User: How can a nanobody grip a surface that mixes acidic and basic side chains with exposed backbone and small nonpolar patches? The target is a bacterial molybdenum cofactor carrier. Numbering runs sequentially along each chain.

Target sequence: MRCKKPATPSGSAPRPAPRCPTPRNLLPRSDVSLETIVSGGQTGVDRAALDVALALGLEAGGFCPRGRRAEDGRIPARYPLRETAARAYAERTRRNVHAADATIVLTQQAPTNGTALTLRTARAAGVPFRHVCLPATEDAVTATRRWLVQEEVRTLNVAGPRASEEPGVYDAAQAFLERVLKESGC

Starting nanobody: EVQLVESGGGVVQPGGSLRLSCAASGFTLSSHRNYWYRQAAGIERELIASINTSGGTKYVDSVKGRFTISRDNSENTMYLQMNSLRAEDTGLYYCASRARGEGRFGRRYAYWGQGTLVTVSS

Co-folded model of the target and the binder:
């Protein structure tokens, strides 16, 4: 699947959004049975996934490299990750694919490096997987919810590029996961 | 012991039909998420159809409308009905079964059959 760059806005002022009823921003959706998000703890998509899980009261977890390695240094202790024996990222990536009911990959650009490894690992293992281009359309959000229901996902592995590979990907991944998993405020 | 055994492969002309079977023993198929994969020569194995524990089904676009996955719980067997077969459907077909894990680090069991060959040629 190829991701496209978002269109540059025209510069016209948008119409004000309609007022919503009292929001239910901190509740996970009742129509999705997700209990746990796992990731490798890297910057970018991995970290956004863990932060969303903690904010929604879902369980967070996953495997990280020996030494809790990430590009920004040691992964903070608040993320309840288990170290693999290897210092290399590849082993924790494989372990996270196999620890989940399904894998989702979030990117703004075409998958490369560790993200491509995640896709190959899920395909080879026969683990259900989905790739979503960010920022996601409403159709992609709805399709992701349907996919989570169809695959009966209780534990989801979330993967994607590190922040240095795709600037802004943390915020984009966080926004997408919130749109998929939070009860709608509107 | 746990086993998945595929059967029903064979040689068929384009436009023809085949029904593959996947018989499970050693576990209850309906308690698992169940899948059909295929592998053409020189290509990575691809997921083509799934059926979940509730009976919900999903297909890749290349087989939608032509293939139907189903499960007979009394026979502990799932099926792939393949209609309107094309040359590109030629390959080795595998069934697979995945248990749901418990907890955030629970392992997911994956059982695989040995495959059954489907050849579509005129």

Model: Polar groups that leave water need partners, and nonpolar patches need a close fit. Every structure and binding effect discussed here is a computer prediction, not a measurement. Each design is compared with the reference, the best design so far, beginning with your nanobody.

User: What does G106->A do in the binder's CDR3?

Model: Predicted affinity increases, and this becomes the reference. Glycine only grazes target A99, and alanine grazes H98 too, while binder F105 loses its packing against target G61. These contacts explain little; alanine may help by restricting the loop's flexibility.

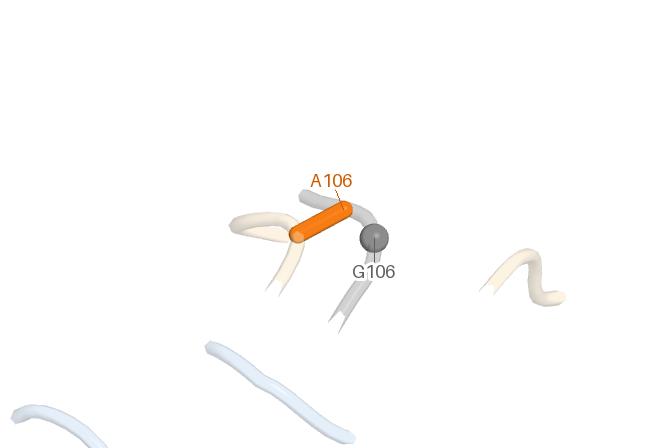
G106->A, with old in gray and new in orange; target residues, blue in other close-ups, are too distant to draw. These views use one predicted model apiece and draw its polar contacts as dashes; a bond that most other predictions lack is treated as absent in the text.

User: And reversing the neighboring charge with R107->E?

Model: This design ranks higher and is carried forward. Arginine rests against target H98, whereas glutamate lies against F63, R95 and A99 and forms a salt bridge with R95. Charge complementarity probably contributes. Elsewhere, binder R33 switches its salt bridging from target D101 to E151 and E152.

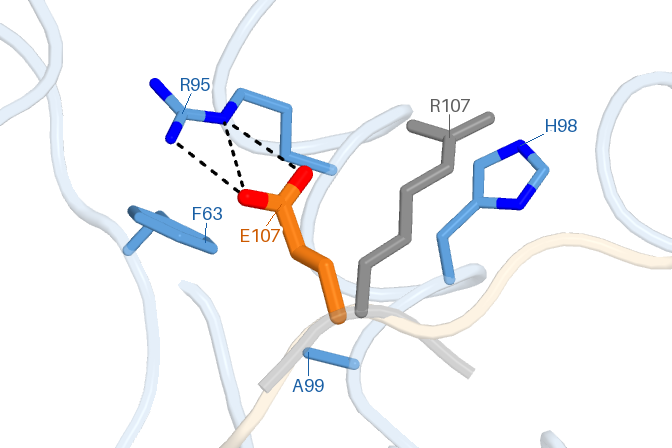
R107->E beside target F63, R95, H98 and A99.

User: What about R108->H, also in CDR3?

Model: It is predicted to impair binding, so R108 stays. Histidine keeps the backbone hydrogen bond with target H98 but loses arginine's bond to the A100 backbone and its salt bridge with D101. A shorter, mostly uncharged side chain seems a poor replacement.

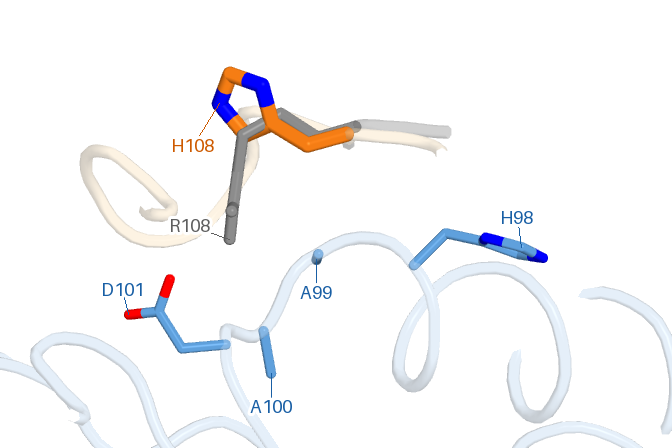
R108->H beside target H98, A99, A100 and D101.

User: How does K58->N fare in CDR2?

Model: It is predicted to be neutral, and the reference keeps lysine. A salt bridge with target E151 gives way to packing against Q150, while binder R33 shifts back to target D101. The gains and losses may cancel.

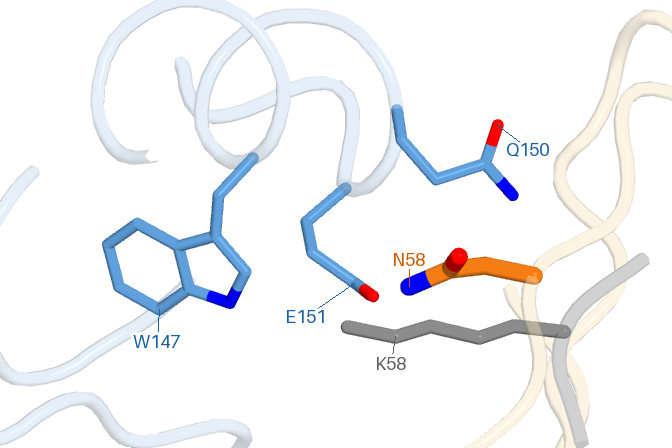
K58->N near target W147, Q150 and E151.

User: What about T53->P in CDR2 with Y109->K in CDR3?

Model: The pair ranks far lower and is dropped. In the reference, T53 hydrogen-bonds to target E152 and Y109 leans on target H98. The new design cannot be placed reliably on the target, so its contacts are unknown, and this result cannot separate the substitutions.

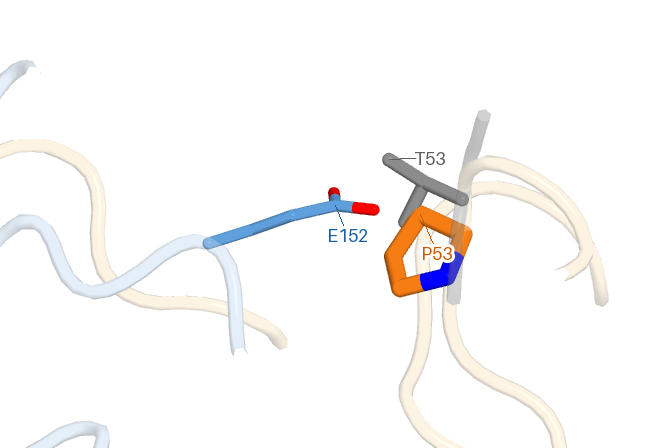
T53->P beside target E152.

User: And G56->Y together with A110->L?

Model: Together they are predicted to improve binding, and both enter the reference. In CDR2, glycine scarcely reaches target Q150, but tyrosine packs against it and hydrogen-bonds to it. In CDR3, leucine turns a glancing contact with target A125 into packing. Both plausibly fill unused space, though neither can be credited alone.

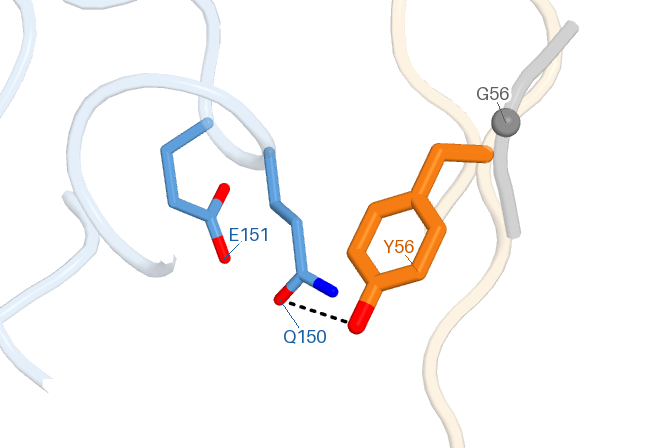
G56->Y beside target Q150 and E151.

User: What does R108->H do in this background?

Model: Predicted affinity decreases again, and arginine remains. Histidine now packs against target H98, A99 and A100, but that apparently cannot repay the lost D101 salt bridge and hydrogen bonds to the A99 and A100 backbone.

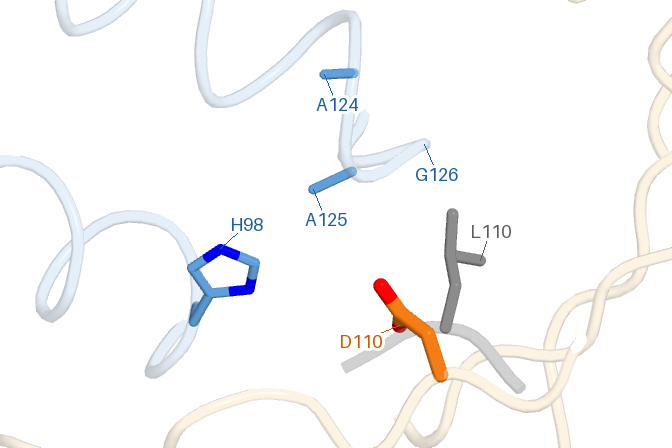
L110->D, laid onto the earlier design's pose, near target H98, A124, A125 and G126.

User: That last pair of positions leaves me wondering about A106->G with L110->D. How does that design fare?

Model: It ranks far lower than the same reference, which keeps A106 and L110. No dependable binding pose emerges. The substitutions remove the methyl group near target H98 and A99 and put a charge where leucine meets target A125. A looser loop, a poorly accommodated carboxylate, or both could be responsible.

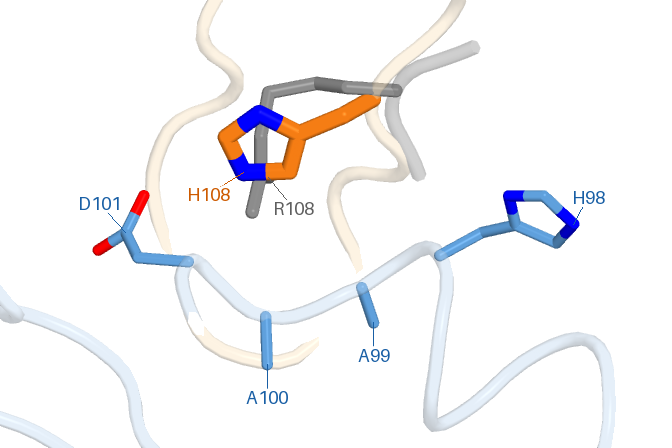
R108->H near target H98, A99, A100 and D101.

User: What happens with R33->Q in CDR1 and Y56->P in CDR2?

Model: The combination is predicted to be deleterious and is not kept. R33 packs against target P128 and forms a salt bridge with E151, while Y56 engages target Q150. Neither replacement holds a lasting contact, so either loss could matter.

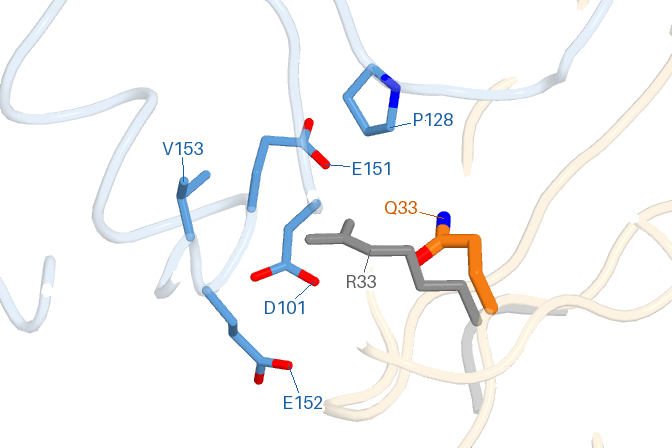
R33->Q near target D101, P128, E151 and E152.

User: And E102->P with R108->F, both in CDR3?

Model: Predicted affinity decreases sharply, so the reference stands. Proline gives up glutamate's salt bridge with target R154. Phenylalanine lies against target A99, A100 and D101, but its ring cannot supply arginine's charge or side-chain hydrogen bonds. Proline might also distort the loop.

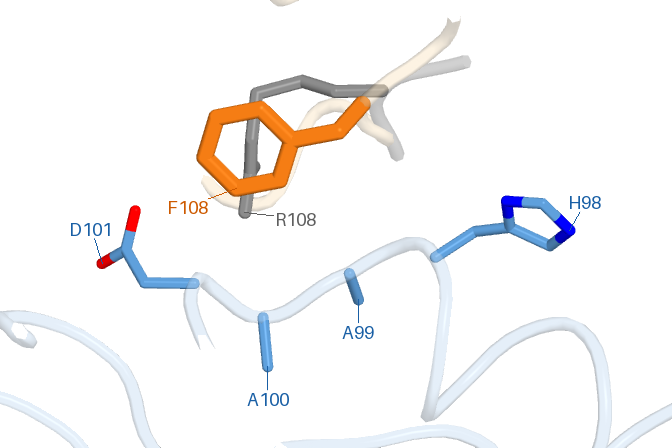
R108->F beside target H98, A99, A100 and D101.

User: How about G103->L with F105->Y in the same loop?

Model: This design ranks far lower and is set aside. Leucine loses glycine's backbone hydrogen bond to target T155. Phenylalanine covers target G62, F63, L81 and R82, whereas tyrosine meets V38 and R82. Binder R104 also loses its backbone pairing with target G62, suggesting that one or both substitutions unseat this stretch.

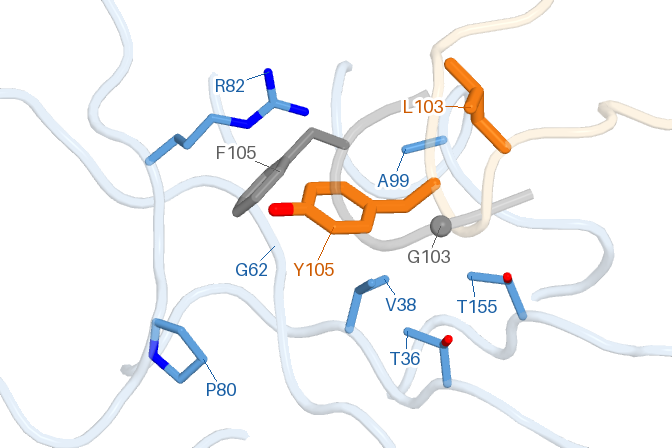
G103->L and F105->Y near target V38, G62, R82 and T155.

User: What does N52->T do in CDR2?

Model: Predicted affinity is about unchanged, and N52 stays. Asparagine hydrogen-bonds to the target's Q150 backbone and touches E152; threonine hydrogen-bonds to E152 instead. It looks like an even trade.

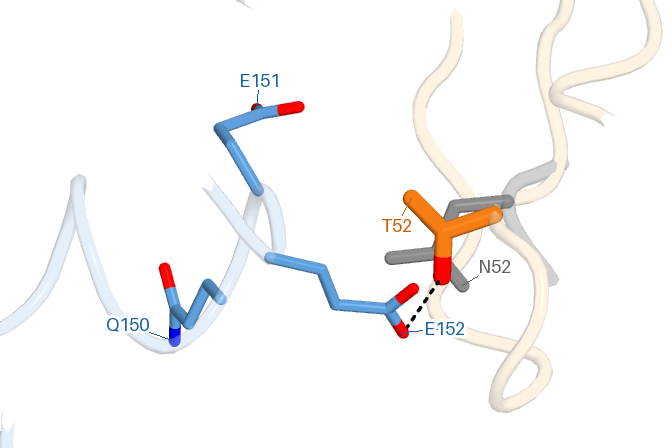
N52->T beside target Q150, E151 and E152.

User: And T53->R with R108->I?

Model: They are predicted to impair binding, so neither is adopted. R53 replaces threonine's hydrogen bonds to target E152 with a salt bridge. I108 keeps the backbone pairing with target H98 but loses the polar links to A99, A100 and D101, although binder R98 picks up D101. This fits the other losses at position 108, without isolating it.

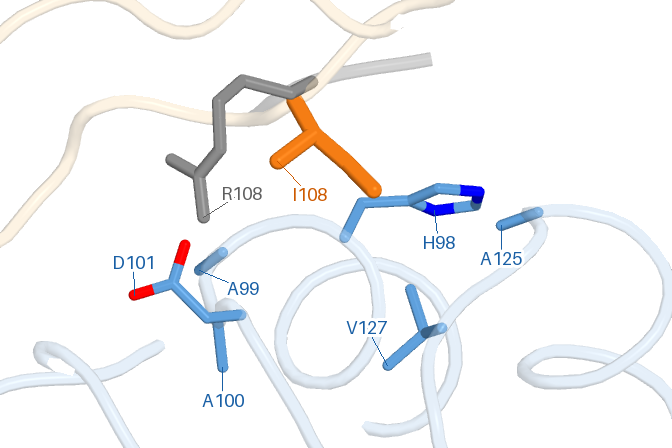
R108->I near target H98, A99, A100 and D101.

User: What if E107->Q removes that position's charge?

Model: It is predicted to be strongly deleterious, and glutamate is retained. Glutamine still packs against target F63 and R95 and hydrogen-bonds to R95, but the salt bridge and the packing against H98 and A99 disappear. Since the side chains are similar in size, the negative charge is probably what matters.

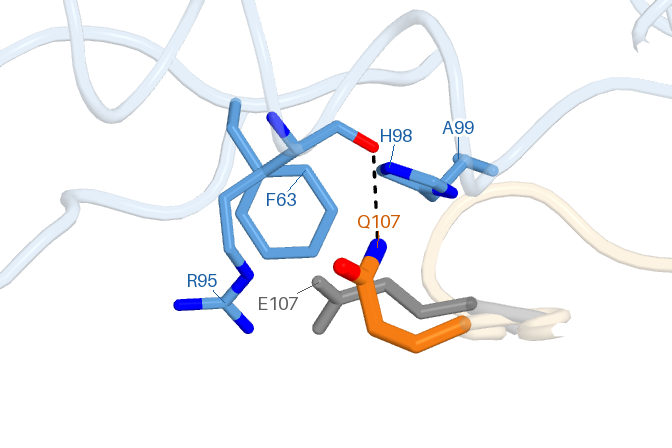
E107->Q beside target F63, R95, H98 and A99.

User: How does T53->P fare alone?

Model: It ranks higher and becomes the reference. Proline trades threonine's hydrogen bonds to target E152 for packing against it. That hardly explains a gain, but proline may hold CDR2 in a suitable shape. The earlier paired loss now points toward Y109->K, though the background differs.

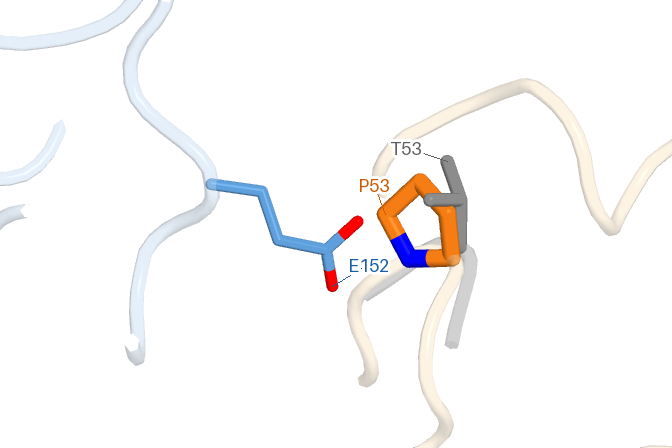
T53->P next to target E152.

User: What about S54->H in CDR2 with A106->M in CDR3?

Model: Predicted affinity decreases greatly, and both are discarded. Histidine still hydrogen-bonds to target E152 and adds packing, but loses serine's backbone bond to it. Methionine, like alanine, only brushes target H98 and A99. These modest changes do not explain so large a drop; added bulk may strain either loop.

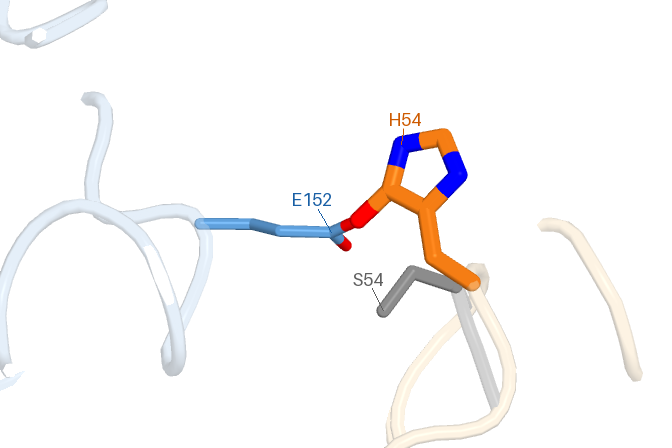
S54->H beside target E152.

User: And R98->N, near the start of CDR3?

Model: This is predicted to impair binding severely, so R98 stays. Arginine hydrogen-bonds to the target backbone at H98 and A100 and rests against V127. Asparagine, presumably too short, makes no persistent contact. Binder Y37 and R104 lose contacts too, suggesting that the effect spreads.

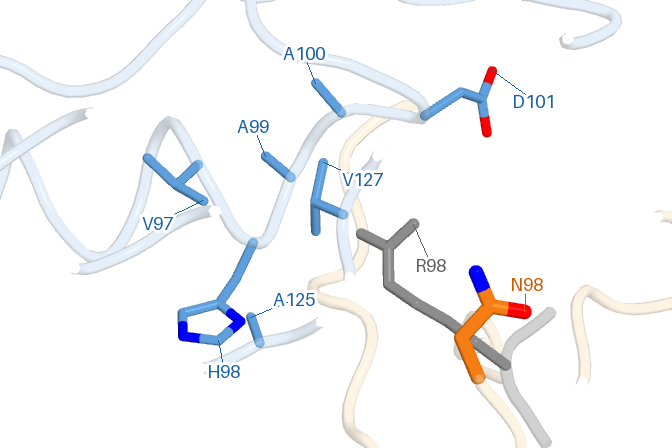
R98->N near target H98, A100 and V127.

User: What happens when N52->T accompanies E102->R?

Model: The pair is predicted to be beneficial and joins the reference. Threonine keeps a hydrogen bond to target E152 but loses the one to Q150. E102 only skims target R154 by now, while arginine packs against it despite their like charges, and binder R104 gains contact with target P80. The earlier neutral N52->T suggests that R102 contributes, but that comparison uses another background.

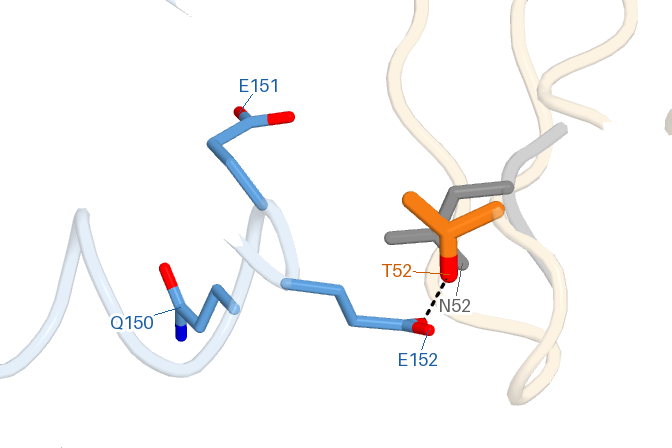
N52->T near target Q150, E151 and E152.

User: Which design is best overall?

Model: This one, which ranks far higher than the starting nanobody. It carries N52->T, T53->P, G56->Y, E102->R, G106->A, R107->E and A110->L.

Its sequence: EVQLVESGGGVVQPGGSLRLSCAASGFTLSSHRNYWYRQAAGIERELIASITPSGYTKYVDSVKGRFTISRDNSENTMYLQMNSLRAEDTGLYYCASRARGRGRFAERYLYWGQGTLVTVSS

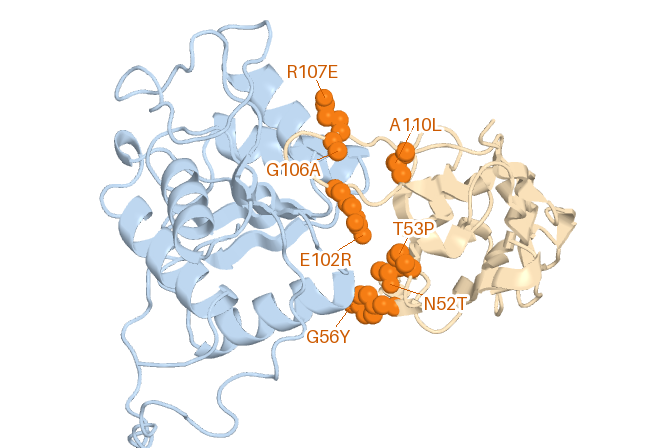
The whole final complex, with the target pale blue, the binder pale orange and side chains that differ from the start as orange spheres.

User: What does this target want from a binder?

Model: The predictions favor a CDR3 with well-placed charges: glutamate at 107 facing target R95, and long arginines at 98 and 108 reaching the target backbone around H98 to A100, with R108 also pairing with D101. The preferred loop has small residues at 103 and 106, F105 against target F63 and L81, Y109 against target H98, and leucine at 110 against target A125, though most of these preferences rest on paired substitutions.

Along target Q150 to E152, the favored design offers basic R33 and K58, small hydrogen-bonding residues at 52 and 54, proline at 53 and tyrosine at 56.

The predictions argue against shortening R98, replacing R108 or neutralizing E107. More tentatively, they disfavor charges at 109 and 110 and extra bulk at 54, 103 and 106.